# Side-chain swaps in a minibinder against an SRPBCC domain protein

A tryptophan stood out in the binding site of this target, an SRPBCC domain-containing protein from Bacillaceae. It lay in a helical stretch rich in hydrophobic residues, beside strands and loops bearing several charged ones.

Target sequence: MKEMLVFKIEKYIHCPLEVVFDYINDDEKIEQWNTLYVENIYHTKDNKKAYEKGTVFTSVQKIQKKTFKLKTEITQYNPPYEIIMHSYSKEGTTITKYILRRSEQGTILTLECRLIPSNYYYKVVTKLFGWSMKFIMEEQIENLHALLETMDFE

Starting binder, 75 residues: DDDDDDRERRRRLQFAQRAYELLMAIRNDDDDDAGGEIIKLYAEALAFMEHFGRDPDGFDADEFRRELRILRRFA

A model of the two together, with the target as the first chain:
Amino acid sequence: MKEMLVFKIEKYIHCPLEVVFDYINDDEKIEQWNTLYVENIYHTKDNKKAYEKGTVFTSVQKIQKKTFKLKTEITQYNPPYEIIMHSYSKEGTTITKYILRRSEQGTILTLECRLIPSNYYYKVVTKLFGWSMKFIMEEQIENLHALLETMDFE
Amino acid sequence: DDDDDDRERRRRLQFAQRAYELLMAIRNDDDDDAGGEIIKLYAEALAFMEHFGRDPDGFDADEFRRELRILRRFA
Repeated sequence: MKEMLVFKIEKYIHCPLEVVFDYINDDEKIEQWNTLYVENIYHTKDNKKAYEKGTVFTSVQKIQKKTFKLKTEITQYNPPYEIIMHSYSKEGTTITKYILRRSEQGTILTLECRLIPSNYYYKVVTKLFGWSMKFIMEEQIENLHALLETMDFE
Repeated sequence: DDDDDDRERRRRLQFAQRAYELLMAIRNDDDDDAGGEIIKLYAEALAFMEHFGRDPDGFDADEFRRELRILRRFA
């Protein structure tokens, strides 16, 4: 089915682009601001992280008291500017895009979520859910913003 | 005044977390009832918003009502 926009968040962070990218590219740093994050399982020897185009991992997240797993593939990897991921499920293919660009002394971070739905039922379910998911992710991006804005870059 | 704003934000967050949990259950194929539960949750949220006359950011009550009617036909 046709790809649809679920939500888009844009945030200015008064922090160098390379630092912002590190906090979306490094599992230990992601854990500092993303309260849903549990771990990423890379299914490699020694479970070694290897972020690059084509890397597949199991995203493990906790929502309320339940843990969820979702197969995820990095489909574009352009450090320090861009990470695009596809997650695969019965719902369809979820596309998550992190896009960074320089702006004055800081960074504009764009988080975009799109869906290629498997059928019309999941298209409608996701459309209704999108505003709620945007609200959750805005809270997470604000956590990142607050974390990086308190850092001293002397 | 700050307590009322914090209480409303917390309520929206709890609703959004419940909705996200149900969507992830559908994605994980863990709960066959998750689709029906998310429909029920959205119907309750719409009734709540209409009663209190409040609209969350990005909420379009007419679109929400149309989409919910469609989902109920699948259930």

All structures and changes in binding described here were predicted by computer, and none was measured experimentally.

The binder had three helices. Helix 1 ran from the target's W131 and F135 across to its F68 and E91. Helix 2 met target L128 and F129, and helix 3 followed the target from Y120 to L128.

## L71T

The predicted effect of L71T on binding was negative. In helix 3, L71 had nestled among target Y121, V124, V125 and L128, and the mutant could not be placed reliably on the target. Threonine, shorter and partly polar, probably covered this greasy patch poorly. The starting design was retained.

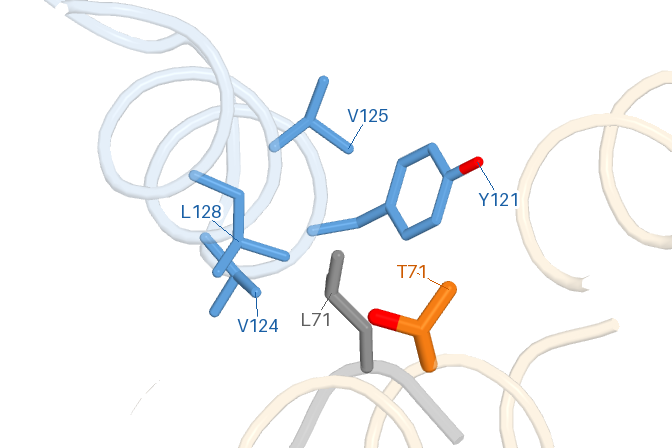
L71T is shown with the old side chain in gray, the new one in orange, and target Y121, V124, V125 and L128 in blue. Each close-up shows one of several predicted models, with close polar atoms joined by dashes; only those that persist from model to model count as bonds in the text.

## R27E

With R27E, binding was expected to be compromised. R27 in helix 1 had rested against target L70 and S89 and formed a salt bridge with E91. No dependable complex emerged for the mutant, plausibly because reversing the charge set one carboxylate against another. Arginine stayed.

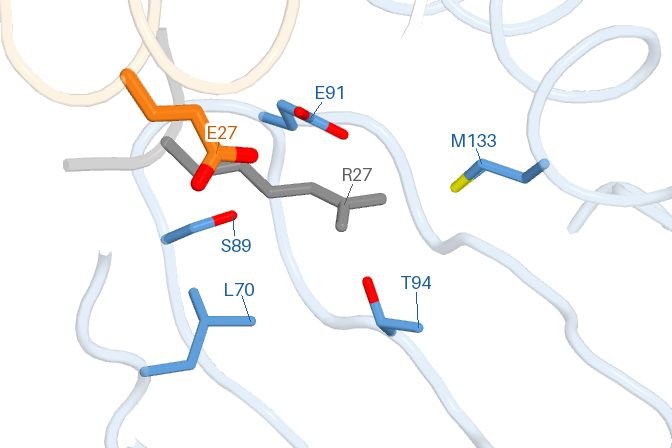
R27E is shown with target L70, S89, E91 and T94.

## M49L

M49L seemed inconsequential for predicted binding. M49 in helix 2 had only grazed target W131, and leucine made no consistent contact, although binder I70 picked up target Y120. Exchanging hydrophobic residues at this margin apparently mattered little, and the swap was not kept.

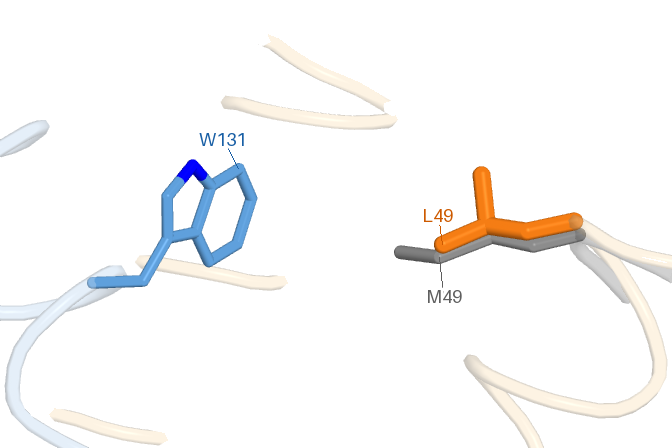
M49L is shown beside target W131.

## R12G

The computed effect of R12G on binding was positive. R12 in helix 1 had leaned on target F135, whereas glycine only brushed W131 and F135. Elsewhere, binder F15 gained target L128, and binder I26 gained K90 and F129. Binder A19 and E21 lost target F129 and K66, respectively, and binder Y42 lost its hydrogen bond to the L128 backbone.

Glycine usually destabilizes a helix, but removing a long side chain may have let this one settle differently against the target. The mutant became the best design so far.

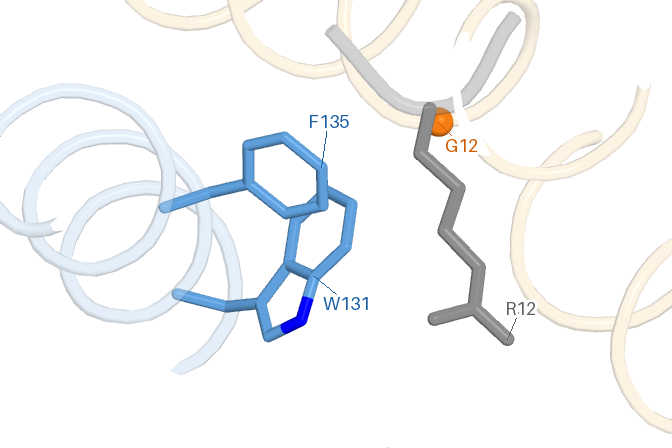
R12G is shown with target W131 and F135.

## I26L

Adding I26L was predicted to compromise binding severely. Near the end of helix 1, I26 had touched target K90, Y122 and F129, and the mutant had no convincing bound arrangement. Leucine has the same volume but branches farther from the backbone, which suggested that shape mattered here. Isoleucine was retained.

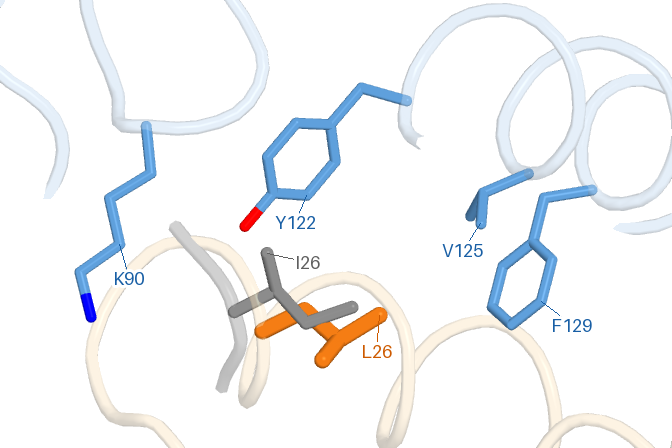
I26L is shown with target K90, Y122 and F129.

## L23Y

In the best design so far, L23Y seemed highly unfavorable to modelled binding. L23 in helix 1 had sat against target F129 and M133. The mutant's placement was uncertain, but a rigid ring tipped with a hydroxyl was probably hard to accommodate in this hydrophobic spot. The swap was dropped.

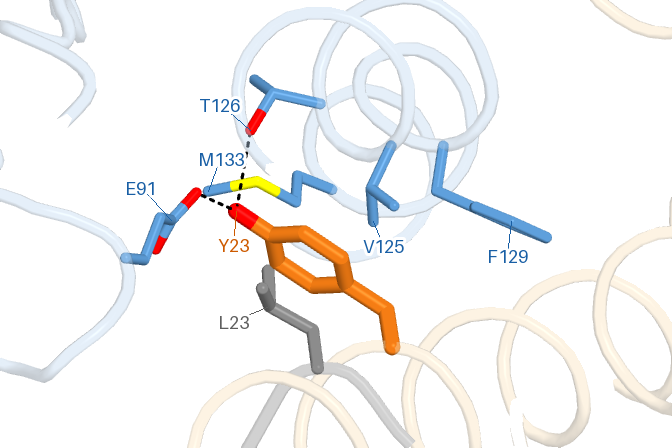
L23Y is shown with target E91, V125, F129 and M133.

## Y20A

The predicted effect of Y20A was strongly negative. From helix 1, Y20 had contacted target L36, I63, M133 and I136 while hydrogen bonding to target Q61. Alanine offered neither the broad ring nor the hydroxyl, which likely explained why no reliable complex was found. Tyrosine stayed.

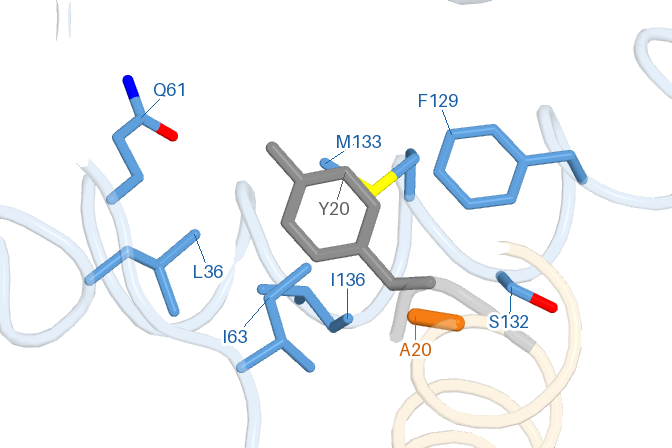
Y20A is shown with target L36, Q61, I63, M133 and I136.

## A16L

With A16L, binding was expected to suffer greatly. A16 in helix 1 had lain close to target W131, S132, F135 and I136, and the mutant could not be positioned with confidence. An alanine so closely surrounded often has no room to grow, so leucine may have pushed the helices apart. The swap was discarded.

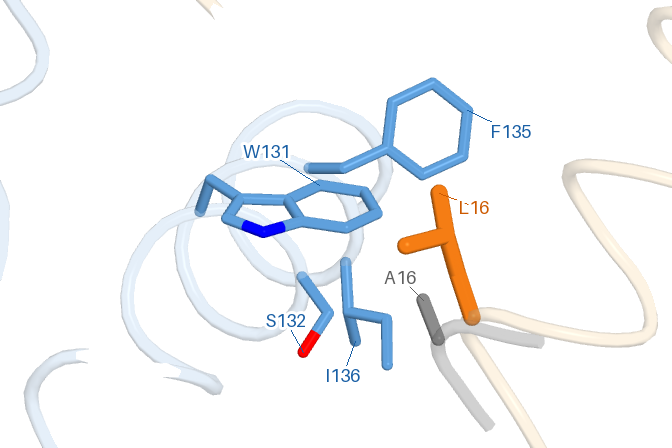
A16L is shown with target W131, S132, F135 and I136.

## D29E + A45I

Together, D29E + A45I seemed favorable to predicted binding. In the loop after helix 1, D29 had formed a salt bridge with target K90, whereas E29 simply lay against that lysine. In helix 2, A45 had made no consistent contact, while I45 lightly touched target L128 and W131.

Binder A16 and Y20 gained backbone hydrogen bonds to target S132, and binder A19 reached L128. Binder F15 lost target L128, and binder I38 lost Y121 and V125. Helix 1 may have become better seated, though neither swap could be credited alone. Both joined R12G in the best design so far.

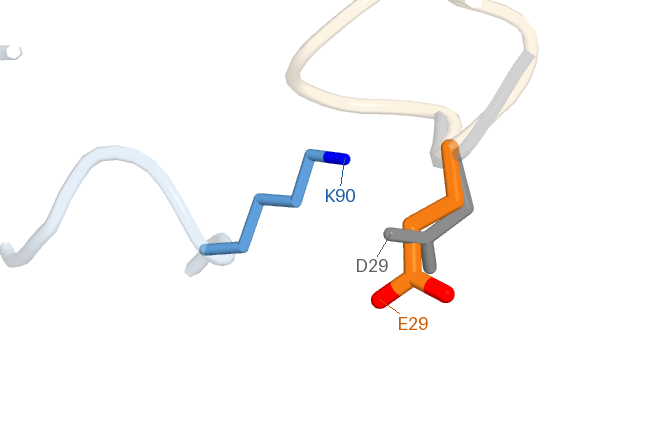
D29E is shown beside target K90.

## E29N + L41M

The computed effect of E29N + L41M was strongly negative. Binder E29 had rested on target K90, and L41 in helix 2 on target L128. The mutant gave no trustworthy complex. Losing a negative charge near the lysine could have hurt, as could replacing leucine with the more flexible methionine. Neither swap was kept.

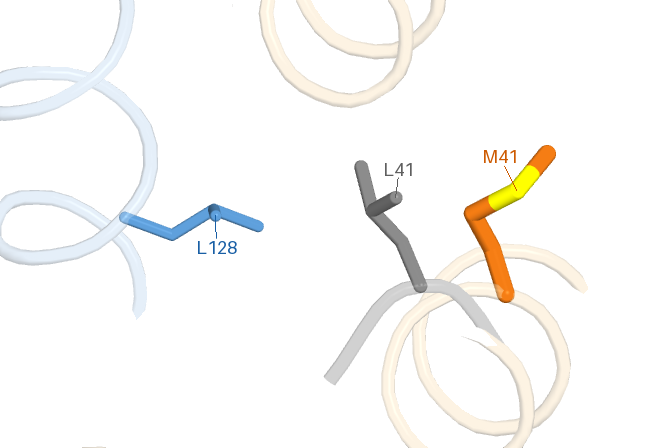
L41M is shown beside target L128, with the mutant laid onto the earlier design's pose.

## E67Y + F74W

E67Y + F74W was predicted to compromise binding. In helix 3, Y67 kept the glutamate's contacts with target V124 and K127 and added L128, but lost the salt bridge to K127. Binder W74 kept target Y120 and Y121 and added V124.

Among other shifts, binder F15 lost target W131, and binder A16 lost its hydrogen bond to S132. The wider reach of the rings apparently did not repay such losses, and the pair was set aside.

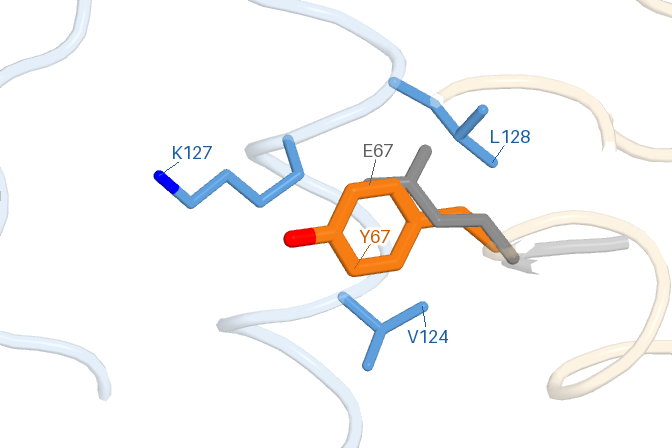
E67Y is shown with target V124, K127 and L128.

## L23Y + D57E

L23Y + D57E seemed highly unfavorable to computed binding. Binder L23 had been touching target E91, F129 and M133, and D57, in a binder loop, had formed a salt bridge with target K134. No reliable bound structure emerged. L23Y had already done great harm alone and was the likelier cause, leaving the effect of D57E unknown. Both were dropped.

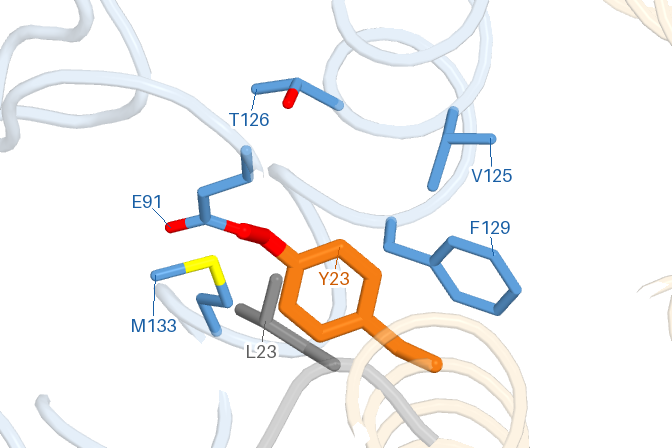
L23Y is shown among target E91, V125, T126, F129 and M133.

## L23S + A25R

The modelled effect of L23S + A25R, both in helix 1, was strongly negative. S23 kept target F129 but lost E91 and M133. Binder A25 had only skimmed target F68, while arginine lay against that ring and brought its positive charge near target K66. Both backbone hydrogen bonds to target S132 also disappeared. Lost hydrophobic cover and charge repulsion were each plausible causes, and the pair was not kept.

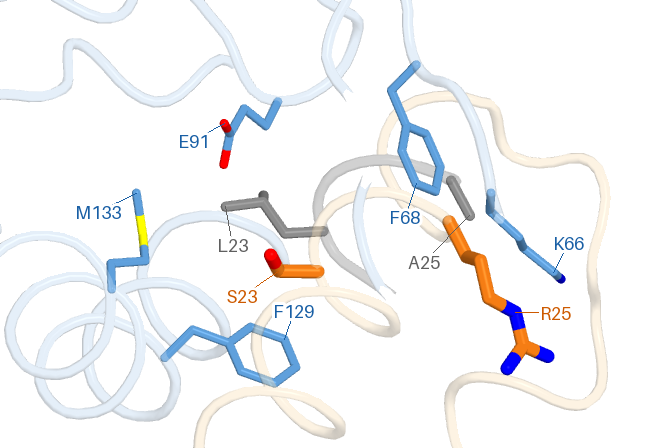
L23S + A25R is shown with target K66, F68, E91, F129 and M133.

## L22Y

With L22Y, binding was expected to be severely compromised. L22 in helix 1 had made only glancing contact with target F129, yet the mutant had no dependable placement. So slight a contact did not explain the result, although tyrosine might have disturbed the binder's own packing. Leucine stayed.

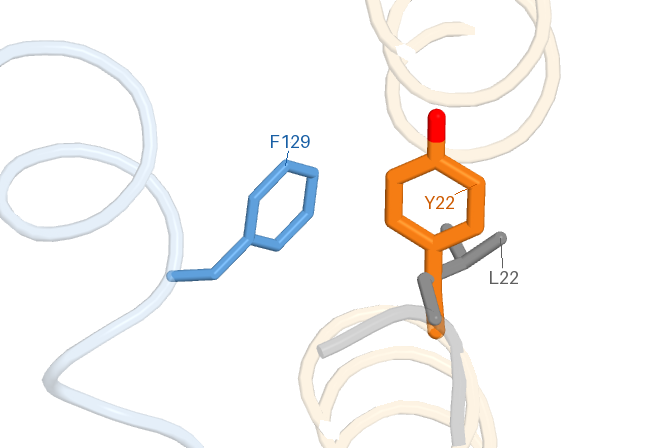
L22Y is shown beside target F129.

## L22I + A25L

In the best design so far, L22I + A25L seemed very unfavorable to predicted binding. Both helix 1 positions turned light touches into fuller contacts, I22 with target F129 and L25 with target F68. Other contacts formed too, but binder A16 lost its hydrogen bond to target S132, binder A19 lost L128, and binder I26 lost K90. The local gains may have shifted the whole helix. Neither swap was carried forward.

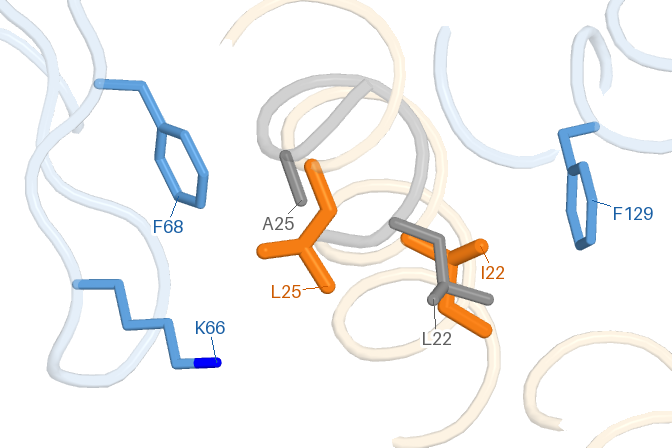
L22I + A25L is shown with target K66, F68 and F129.

## I38M

The predicted effect of I38M was strongly negative. I38 in helix 2 had pressed against target F129, and the mutant's position on the target was unresolved. A compact, branched side chain perhaps supported that ring better than a long, flexible one. Isoleucine was retained.

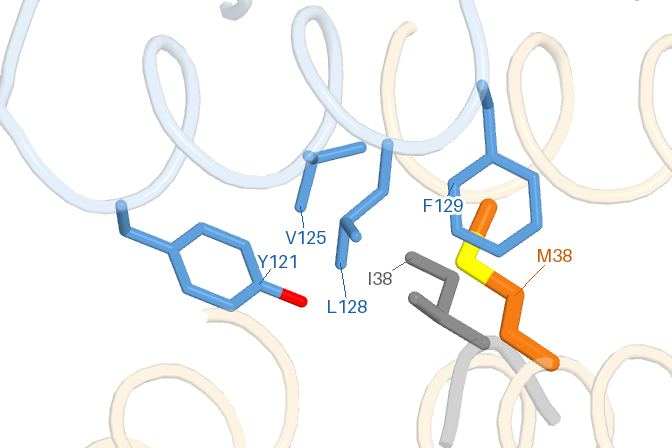
I38M is shown with target Y121, V125, L128 and F129.

## L23I

L23I was expected to weaken binding greatly. Binder I23 still reached target F129 and M133, though no longer E91. Despite some gains elsewhere, binder F15 and A16 both lost target W131, and A16 lost its hydrogen bond to S132. Branching next to the backbone may have altered how helix 1 lay on the target. The swap was discarded.

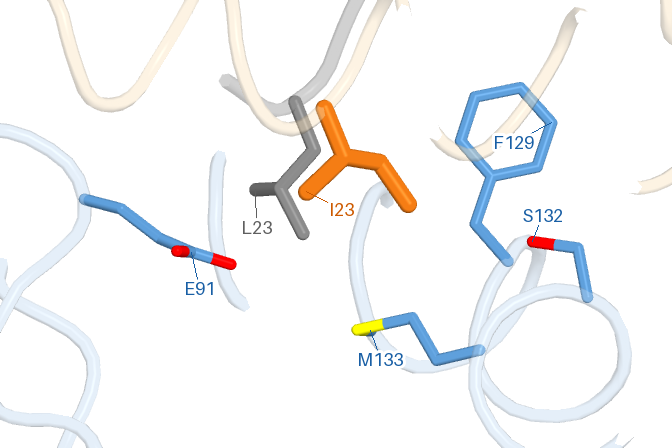
L23I is shown with target E91, F129, S132 and M133.

## F59L

F59L seemed favorable to modelled binding. In the loop before helix 3, F59 had contacted target K127, while leucine reached both K127 and W131. Binder F64 also gained K127. The smaller, nonplanar side chain probably fitted more easily beside the tryptophan, and the swap was kept.

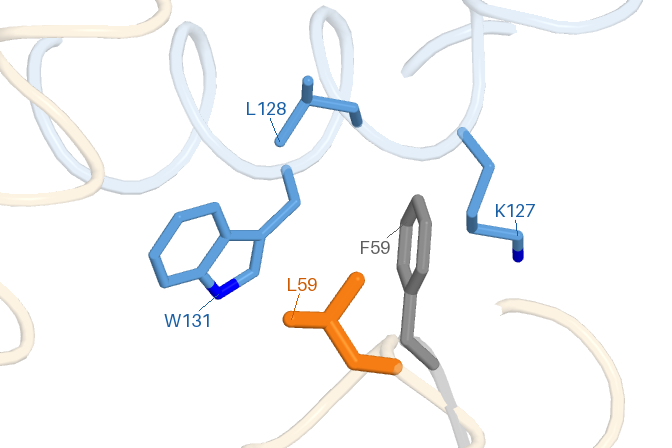
F59L is shown with target K127, L128 and W131.

## R12G + D29E + A45I + F59L

The best design overall carried these four swaps. Its predicted binding was far better than that of the starting design, and its interface was modelled with confidence.

Final binder sequence: DDDDDDRERRRGLQFAQRAYELLMAIRNEDDDDAGGEIIKLYAEILAFMEHFGRDPDGLDADEFRRELRILRRFA

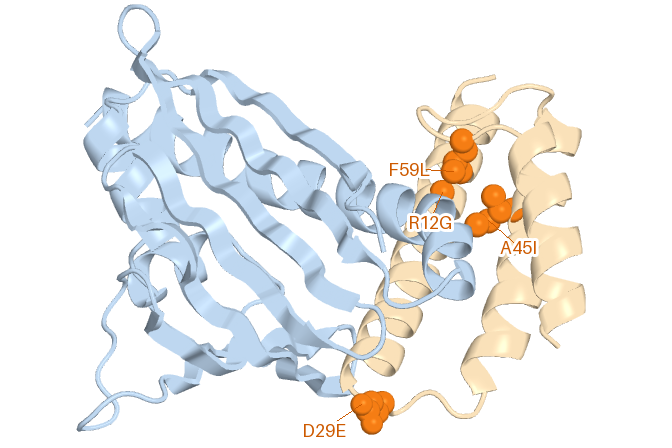
The whole final complex is shown with the target in pale blue, the binder in pale orange, and the side chains changed by R12G + D29E + A45I + F59L as orange spheres.

## What this target wanted from a binder

The predictions favored a closely fitted helix 1. On the binder, that meant a small residue at 16 against target W131, S132 and F135, and a tyrosine at 20 combining hydrophobic contact with a hydrogen bond to target Q61. It also meant a positive side chain at 27, opposite target E91. Around target F129, the preference was for particular shapes: leucine at binder positions 22 and 23, and isoleucine at 26 and 38. In helix 3, leucine at 71 suited target Y121, V124 and V125.

The predicted gains came around this core, from glycine at binder position 12, leucine at 59, and glutamate at 29 paired with isoleucine at 45. The predictions argued against bulk at 16, tyrosine at 22 or 23, truncation at 20, a negative charge at 27 and a small polar residue at 71. Near target F129, they disfavored even the seemingly mild swaps L23I, I26L and I38M.